# Substitutions at the interface of an antibody Fv with a Sesamum S-protein homolog

The target was an S-protein homolog from Sesamum.

Target sequence: MRKYEVHVVNNLPERSPSLFVHCASKDQELINSTLSVHADYNWHFTMKFGATTIFFCRFWWGSKDKSFEVFNSKISYLCDWDGEIKDGICAWSVQEDGFYFANQIQPRGLRKMYGWT

Starting Fv, with VH and VL each numbered sequentially: VH: DVQLQESGPSLVKPSQTLSLTCSVTGDSLTNEFWSWIRKFPGNRLEYMGYVVSDVITYYNPSLKSRISITRDTSKNQYYLDLNSVTTEDTATYYCANDNTLYWGQGTLVTVSA VL: DIVLTQSPATLSVTPGNSVSLSCRASQSVDYLLHWYQQKSHESPRLLIKYASTLESGIPSRFSGSGSGTDFTLSINSVETEDFGMYFCQQMFQLPYTFGGGTKLEIK

Structure prediction before any mutation:
């Protein structure tokens, strides 16, 4: 079994409309509120080997919208897991031009995964 | 363009299950919230719930024990099942996309003995 | 649940005049409020999303304003095709909820 942390970090400009974030998993609601600029919304979970854990998030920023799976089996392979005492980190940065992923909270070389709709 | 179309029976007897289909054309079901909304006589609207991904759903607590929303991406359809209906479930039922805010045409379902 | 109260319930207007429709929320919904028009036997049509963003294809005589708890849909120079029902929807907190509607009718 592997332990993971998923982070959703608001890195948008401060003088914009509020970022609203709705995240959910099977039969469970997570965040469903505004997320302050620079805030890090995160949660931890344990995934059994071969499991199909999915977390889905929707983001609103002014007239912009985007939704996607912030965690699934494919994303889990991008989250660095050392197998000793550290959780696998799956960090999403919400930015003005889209959504960036890293396997650590303050990374170099962020990978842009999606743009806004 | 994306279009949503409800289909199913117009008359259901009390205690039966109301089953509706939403057929989606012009886009796939992936990565968006697909919902059911109903309008009662007298124009009151009620958000019933959504499905996103195959396993993530939300059901209005007023309906939680009676409602199921599922999808079939291979048919580009999603479904409403409402169990144990009464005459108070008589309404026009709409499917809708919560991301685009587009609605289907609606289908009137009457629950009557 | 968040209650949306629309006023007035019915609004009679002579074509060419301007009107404003009110939607009031029982608690803040920030900017996550949408406006729809529904004519008899038709599906709801999105007019304004996120309080003030005009939907593509909607005439510019429609506009939305407000945030938090108080929202207004404005129609400048009402045309005959504008008569029908108007309702607001909040998508800030589940379950999402709707206003009771305002009927816009010819005076």
């Amino acid at each position: 079994m592997r332990k993971y942390e998923v982070h959703v970090v608001n890195n948008l400009p401060e003088r914009s409309p509020s970022l609203f974030v709705h995240c959910a998993s099977k039969d469970q609601e997570l965040i469903n509120s505004t997320l302050s600029v620079h805030a890090d919304y995160n949660w931890h979970f344990t995934m059994k080997f071969g499991a199909t854990t999915i977390f889905f998030c929707r983001f609103w920023w002014g007239s912009k919208d985007k939704s996607f799976e912030v965690f699934n089996s494919k994303i889990s392979y991008l989250c660095d897991w050392d197998g000793e005492i550290k959780d696998g980190i799956c960090a999403w940065s919400v930015q003005e031009d889209g959504f960036y992923f890293a396997n650590q909270i303050q990374p170099r070389g962020l990978r842009k995964m999606y743009g806004w709709t | 363009d994306v279009q949503l179309q409800e289909s199913g029976p117009s008359l259901v007897k009390p205690s039966q299950t109301l089953s509706l289909t939403c057929s989606v054309t012009g886009d796939s079901l992936t990565n968006e919230f697909w919902s059911w909304i109903r309008k009662f006589p007298g124009n009151r609207l009620e958000y019933m719930g959504y499905v996103v991904s195959d396993v993530i759903t939300y059901y209005n607590p007023s309906l939680k024990s009676r409602i199921s929303i599922t999808r079939d991406t291979s048919k580009n359809q999603y479904y409403l099942d409402l169990n144990s209906v009464t005459t108070e479930d008589t309404a026009t039922y709409y499917c809708a996309n919560d991301n685009t805010l587009y609605w289907g045409q609606g289908t009137l379902v009457t629950v009557s003995a | 649940d968040i209650v949306l109260t629309q006023s007035p319930a019915t609004l009679s207007v002579t074509p060419g005049n301007s009107v404003s429709l009110s939607c009031r929320a029982s608690q803040s919904v920030d900017y996550l409020l949408h406006w729809y028009q529904q004519k008899s036997h038709e599906s709801p049509r999105l007019l304004i999303k996120y309080a003030s963003t005009l939907e593509s294809g909607i005439p510019s005589r429609f506009s939305g304003s407000g945030s938090g708890t108080d929202f207004t849909l404005s129609i400048n120079s009402v045309e005959t095709e504008d008569f029908g029902m108007y309702f607001c929807q909040q998508m800030f907190q589940l379950p999402y909820t709707f206003g009771g509607g305002t009927k816009l009718e010819i005076k």

All structures were computer models, and the effects on binding were predicted from them rather than measured.

## The VH loops and the target strands

The first variant changed VH F to Y at position 33 and S to L at position 53, and computed binding went up. Y33 kept its predecessor's contacts with target F56 and R58 but left H22, while VH Y50 lost a hydrogen bond to target E29. Where S53 had only grazed target E69, L53 rested against both E69 and F56. Added nonpolar contact plausibly outweighed the losses, although neither substitution was tested alone. This variant became the incumbent.

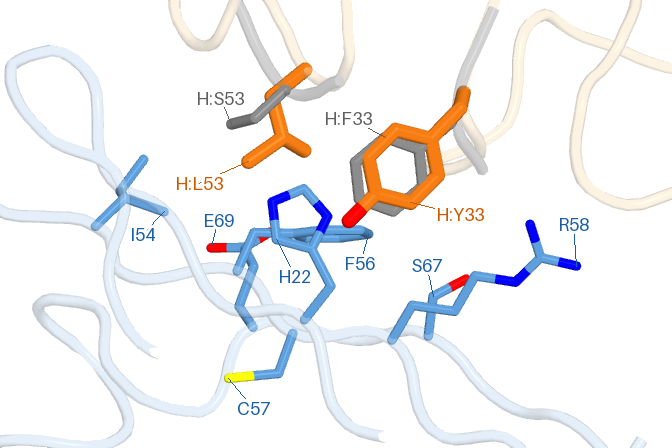
VH F to Y at position 33 and S to L at position 53 near target H22, F56, R58 and E69, with old side chains gray, new ones orange and target residues blue. The close-ups each come from a single predicted structure, whose polar contacts are dashed; some don't hold up in repeat predictions, and the text doesn't count them.

Changing VH V to D at position 55 and L to G at position 101 left predicted affinity essentially unchanged. D55 lay against target K26 as valine had, forming no salt bridge, and position 101 made no lasting contact in either form. VL Y50 gained a hydrogen bond to target D65, but the incumbent was retained.

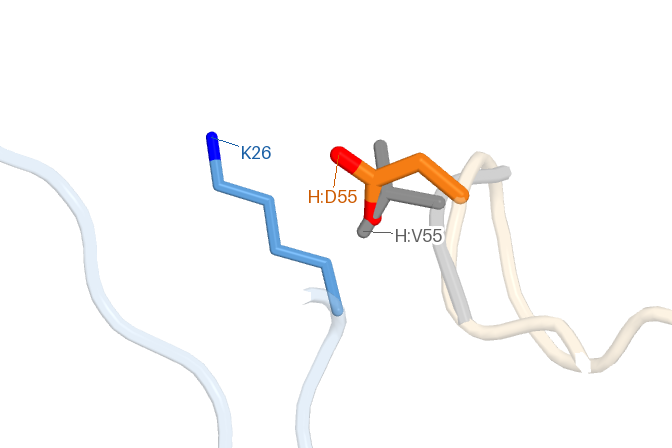
VH V to D at position 55, beside target K26.

VH N to V at position 31, with VL D to E at position 30, was predicted to weaken binding. V31 added target S67 and F68 to the existing F56 contact, and the longer E30 hydrogen-bonded to target S18 and reached F20. These richer contacts did not explain the decline, and the pair was dropped.

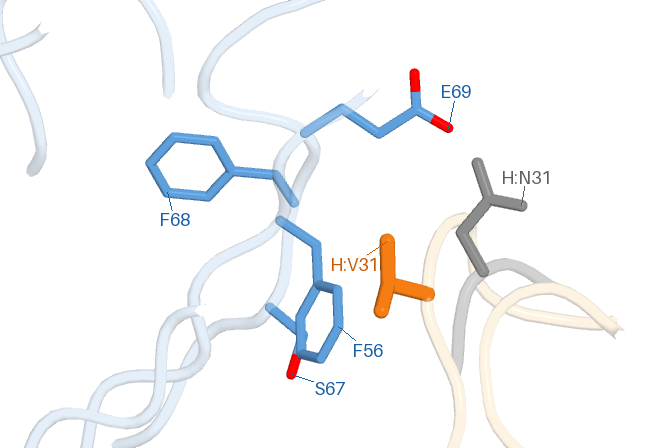
VH N to V at position 31, with target F56, S67, F68 and E69.

## Around target W60 and CDR-H2

With VH L to S at position 29 and VL M to I at position 91, predicted affinity increased. Position 29 had no persistent target contact before or after. M91 had merely brushed target R58, whereas I91 settled against W60, although VH N99 lost its contact with R58. A branched hydrocarbon against the indole ring offered a likely explanation, but an indirect effect of S29 remained possible. Both substitutions were carried forward.

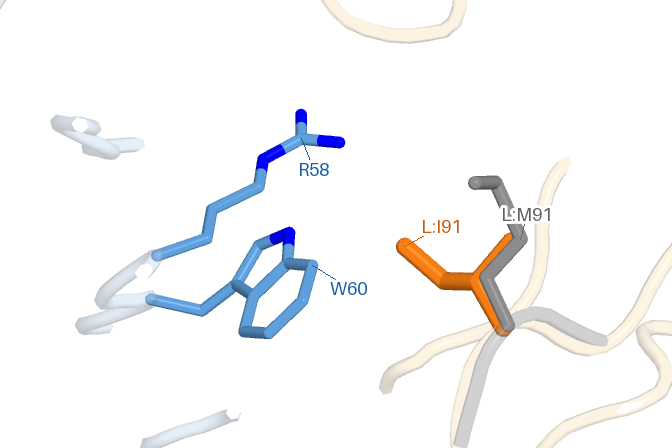
VL M to I at position 91, with target R58 and W60.

The calculation was indifferent to VL Y to N at position 50 combined with Y to I at position 96. N50 exchanged the tyrosine's contacts with target W60 and S63 for a hydrogen bond to the G62 backbone, perhaps an even trade. I96 gave up only a marginal contact with W60. The incumbent stood.

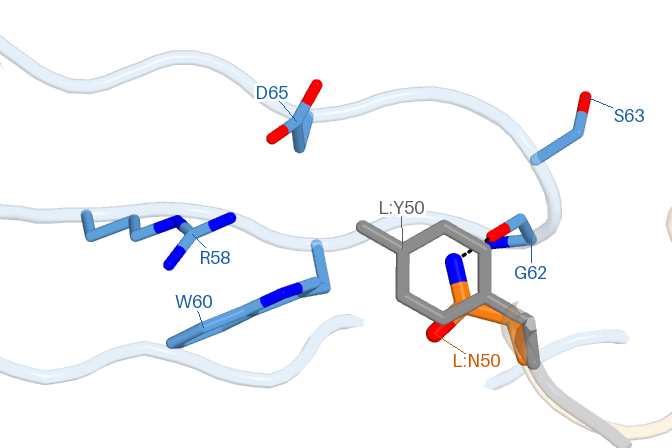
VL Y to N at position 50, near target W60, G62 and S63.

Predicted binding was much weaker with VH V to W at position 55 and VL Y to K at position 50. W55 lay against target K26 and I54, where valine had scarcely reached K26. K50 kept target W60, lost S63 and hydrogen-bonded to the backbone of G62 and K64. The tryptophan's bulk or partial burial of the lysine's charge may have been costly, and neither was kept.

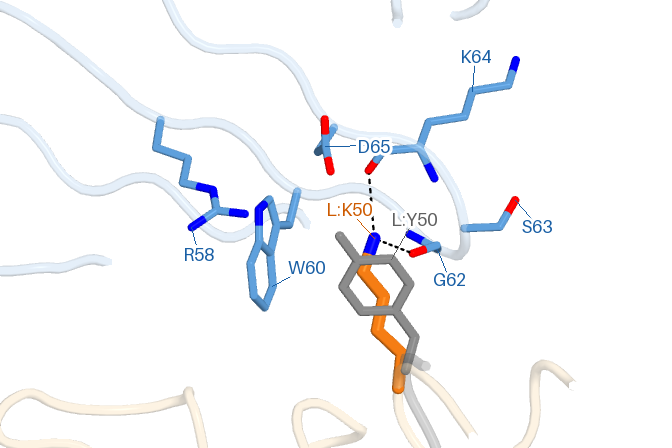
VL Y to K at position 50, near target W60, G62, S63 and K64.

VH V to I at position 52, paired with VL L to E at position 32, was strongly disfavored by the calculation. In the incumbent, V52 touched target F56, and L32 touched F20 and W60. The variant could not be placed reliably on the target, so its contacts were unknown, and it was discarded. A carboxylate would probably suit that aromatic surface poorly, though the larger isoleucine could also have crowded F56.

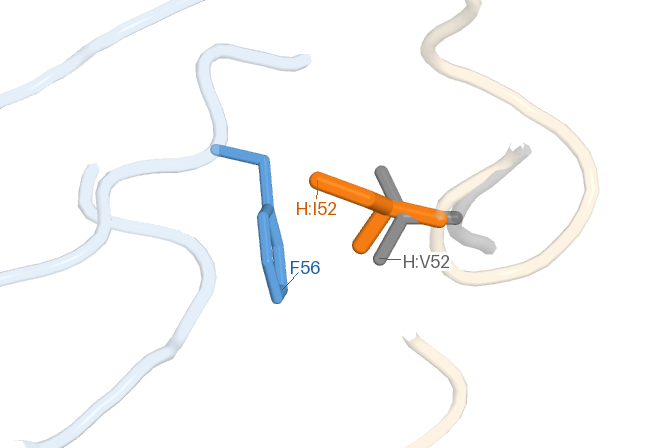
VH V to I at position 52 beside target F56, with the variant superimposed on the incumbent.

## The surface around target F56, R58 and F20

Reverting VH Y to F at position 33 while changing VH N to H at position 99 sent computed binding sharply down. F33 retained target F56 and R58. H99 replaced the hydrogen bond to target S67 with one to D65 and contacted R58 and T117. The lost S67 bond may have mattered, but its effect could not be separated from that of removing the tyrosine hydroxyl. Y33 and N99 stayed.

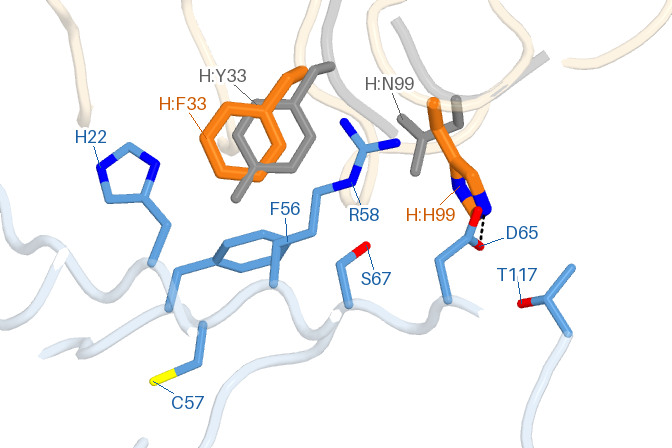
VH Y to F at position 33 and N to H at position 99, with target F56, R58, D65, S67 and T117.

Predicted affinity decreased greatly with VH I to D at position 56 and VL Y to V at position 50. I56 had covered target A24 and S25, and Y50 had covered W60 and S63, but the variant yielded no trustworthy arrangement and was set aside. Since asparagine had been tolerated at VL position 50, the new charge at VH position 56 was a reasonable suspect, although valine could not have copied the asparagine's side-chain hydrogen bond.

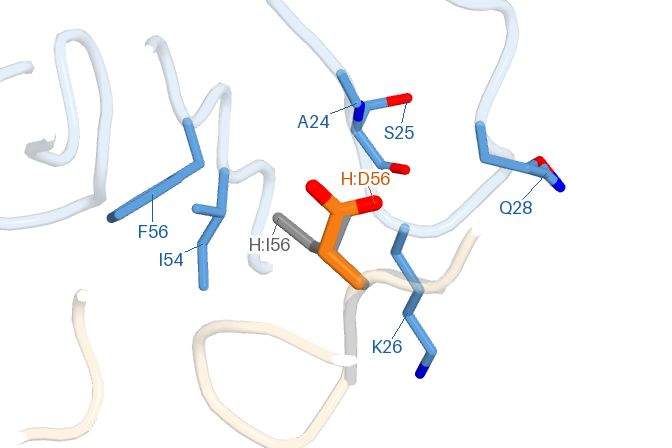
VH I to D at position 56 near target A24, S25 and K26, with the variant overlaid on the incumbent.

The next variant, VH N to D at position 31 with W to L at position 34, was predicted to weaken binding markedly. D31 still touched target F56 but brought a negative charge near E69. VH D98 traded its backbone hydrogen bond to target R58 for a salt bridge and lay near the like-charged D65, while VH N99 lost its bond to target S67. Position 34 made no stable target contact, so charge repulsion or disturbed packing within VH could each have contributed. The pair was rejected.

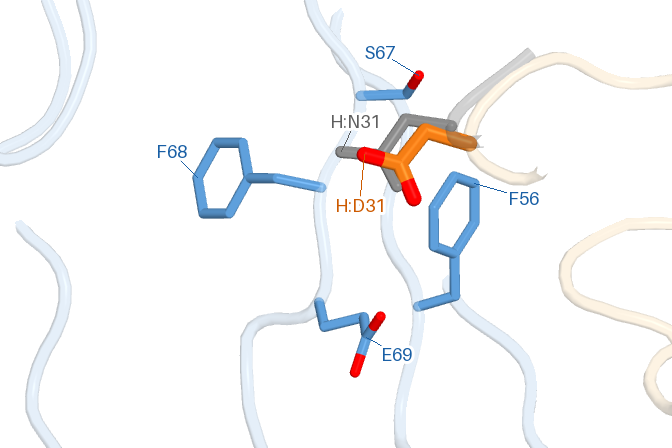
VH N to D at position 31, with target F56, S67 and E69.

Computed binding fell steeply after VL L to W at position 32 and L to Y at position 94. W32 met target F20 and W60 as leucine had, and position 94 still only skimmed target H22. However, VL I91 lost target W60 and VH N99 lost its bond to target S67, suggesting that added bulk had unsettled other contacts. The incumbent remained.

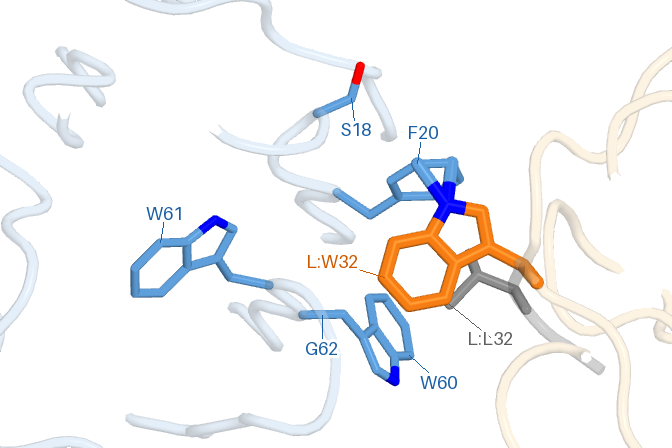
VL L to W at position 32, beside target F20 and W60.

## The CDR1 and CDR2 loops of both chains

VH E to D at position 32, together with VL S to T at position 52, was predicted to strengthen binding. Neither position contacted the target consistently in either form, but VH N31 gained a hydrogen bond to the backbone of target S67. Shortening its neighbor may have adjusted the loop, although the cause was not isolated. Both substitutions entered the incumbent.

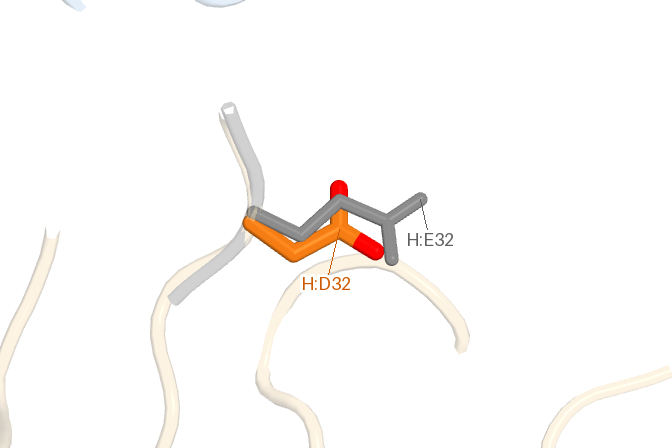
VH E to D at position 32, with no target residue near enough to be drawn.

The calculation heavily disfavored VH Y to H at position 50 with VL Y to Q at position 31. H50 lost the tyrosine's contact with target H22. Y31 had spanned target P17, S18, F20 and G62 and hydrogen-bonded to the backbone of S18, W60 and G62, whereas Q31 reached only S18 and F20. The Fv shifted, forming salt bridges from VH D32 and D98 to target R58 but breaking the bonds between VH N31 and target S67. One or both tyrosines probably helped to seat the Fv, and both were retained.

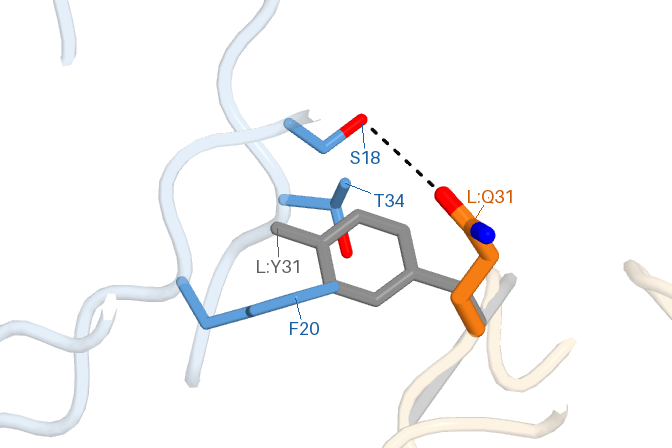
VL Y to Q at position 31 near target S18, F20 and T34, with the incumbent superimposed on the variant's placement.

Predicted binding held about level with VH D to E at position 54 and V to D at position 55. Position 54 still had no regular target partner, while D55 and VH I56 came into fuller contact with target K26. An acid beside this lysine again brought no evident advantage, and the incumbent was unchanged.

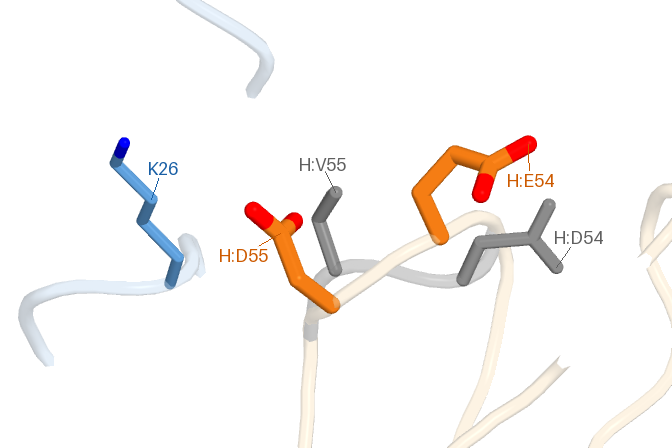
VH D to E at position 54 and V to D at position 55, beside target K26.

Changing VL D to Q at position 30 and L to V at position 94 produced a large decrease in predicted affinity. Q30 kept a hydrogen bond to target S18 but lost F20, position 94 remained peripheral, and VH Y50 parted from target H22. These losses may have contributed, though they seemed modest for so large an effect. Neither substitution was adopted.

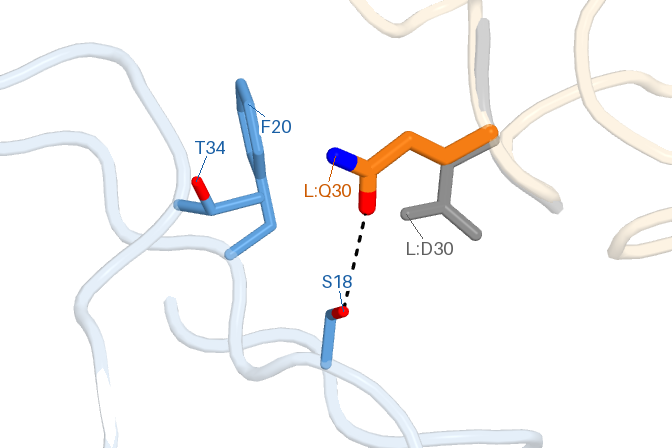
VL D to Q at position 30, with target S18, F20 and T34.

## The interface as a whole

The best design carried VH S29, D32, Y33 and L53 with VL T52 and I91, and its predicted binding was far stronger than that of the starting Fv. Its interface was modelled with confidence.

Final sequence: VH: DVQLQESGPSLVKPSQTLSLTCSVTGDSSTNDYWSWIRKFPGNRLEYMGYVVLDVITYYNPSLKSRISITRDTSKNQYYLDLNSVTTEDTATYYCANDNTLYWGQGTLVTVSA VL: DIVLTQSPATLSVTPGNSVSLSCRASQSVDYLLHWYQQKSHESPRLLIKYATTLESGIPSRFSGSGSGTDFTLSINSVETEDFGMYFCQQIFQLPYTFGGGTKLEIK

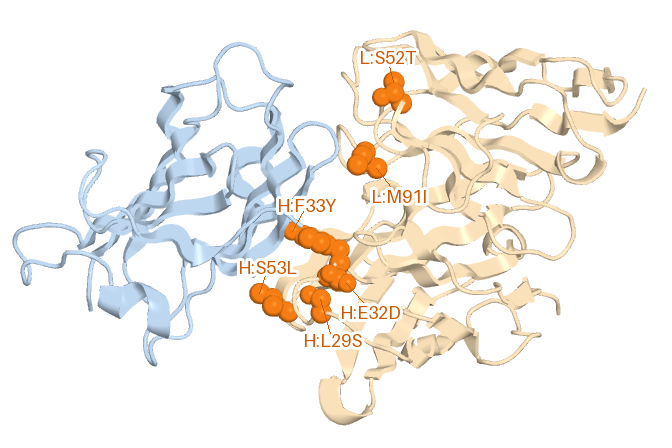
The final complex, with the target pale blue, the Fv pale orange and side chains that differ from the start as orange spheres.

The predictions favored well-fitted, largely nonpolar cover for the target's aromatic residues: VH Y33, V52 and L53 on F56, VH Y50 on H22, and VL L32, I91 and F92 across F20 and W60. They also favored keeping an aliphatic VH I56 against target A24 and S25, and VL Y31, which combined ring packing with hydrogen bonds to the target backbone. Short polar side chains completed the interface, with VH N31 and N99 at target S67, VH D98 bonding through its backbone to target R58, and VL D30 at target S18.

Because substitutions came in pairs, the warnings were provisional. The calculation disfavored variants with acids at VH positions 31 and 56 or VL position 32, tryptophan at VH position 55 or VL position 32, and lysine or valine at VL position 50. Acids at VH positions 54 and 55 were tolerated without benefit, and additional contacts or salt bridges alone did not ensure stronger predicted binding.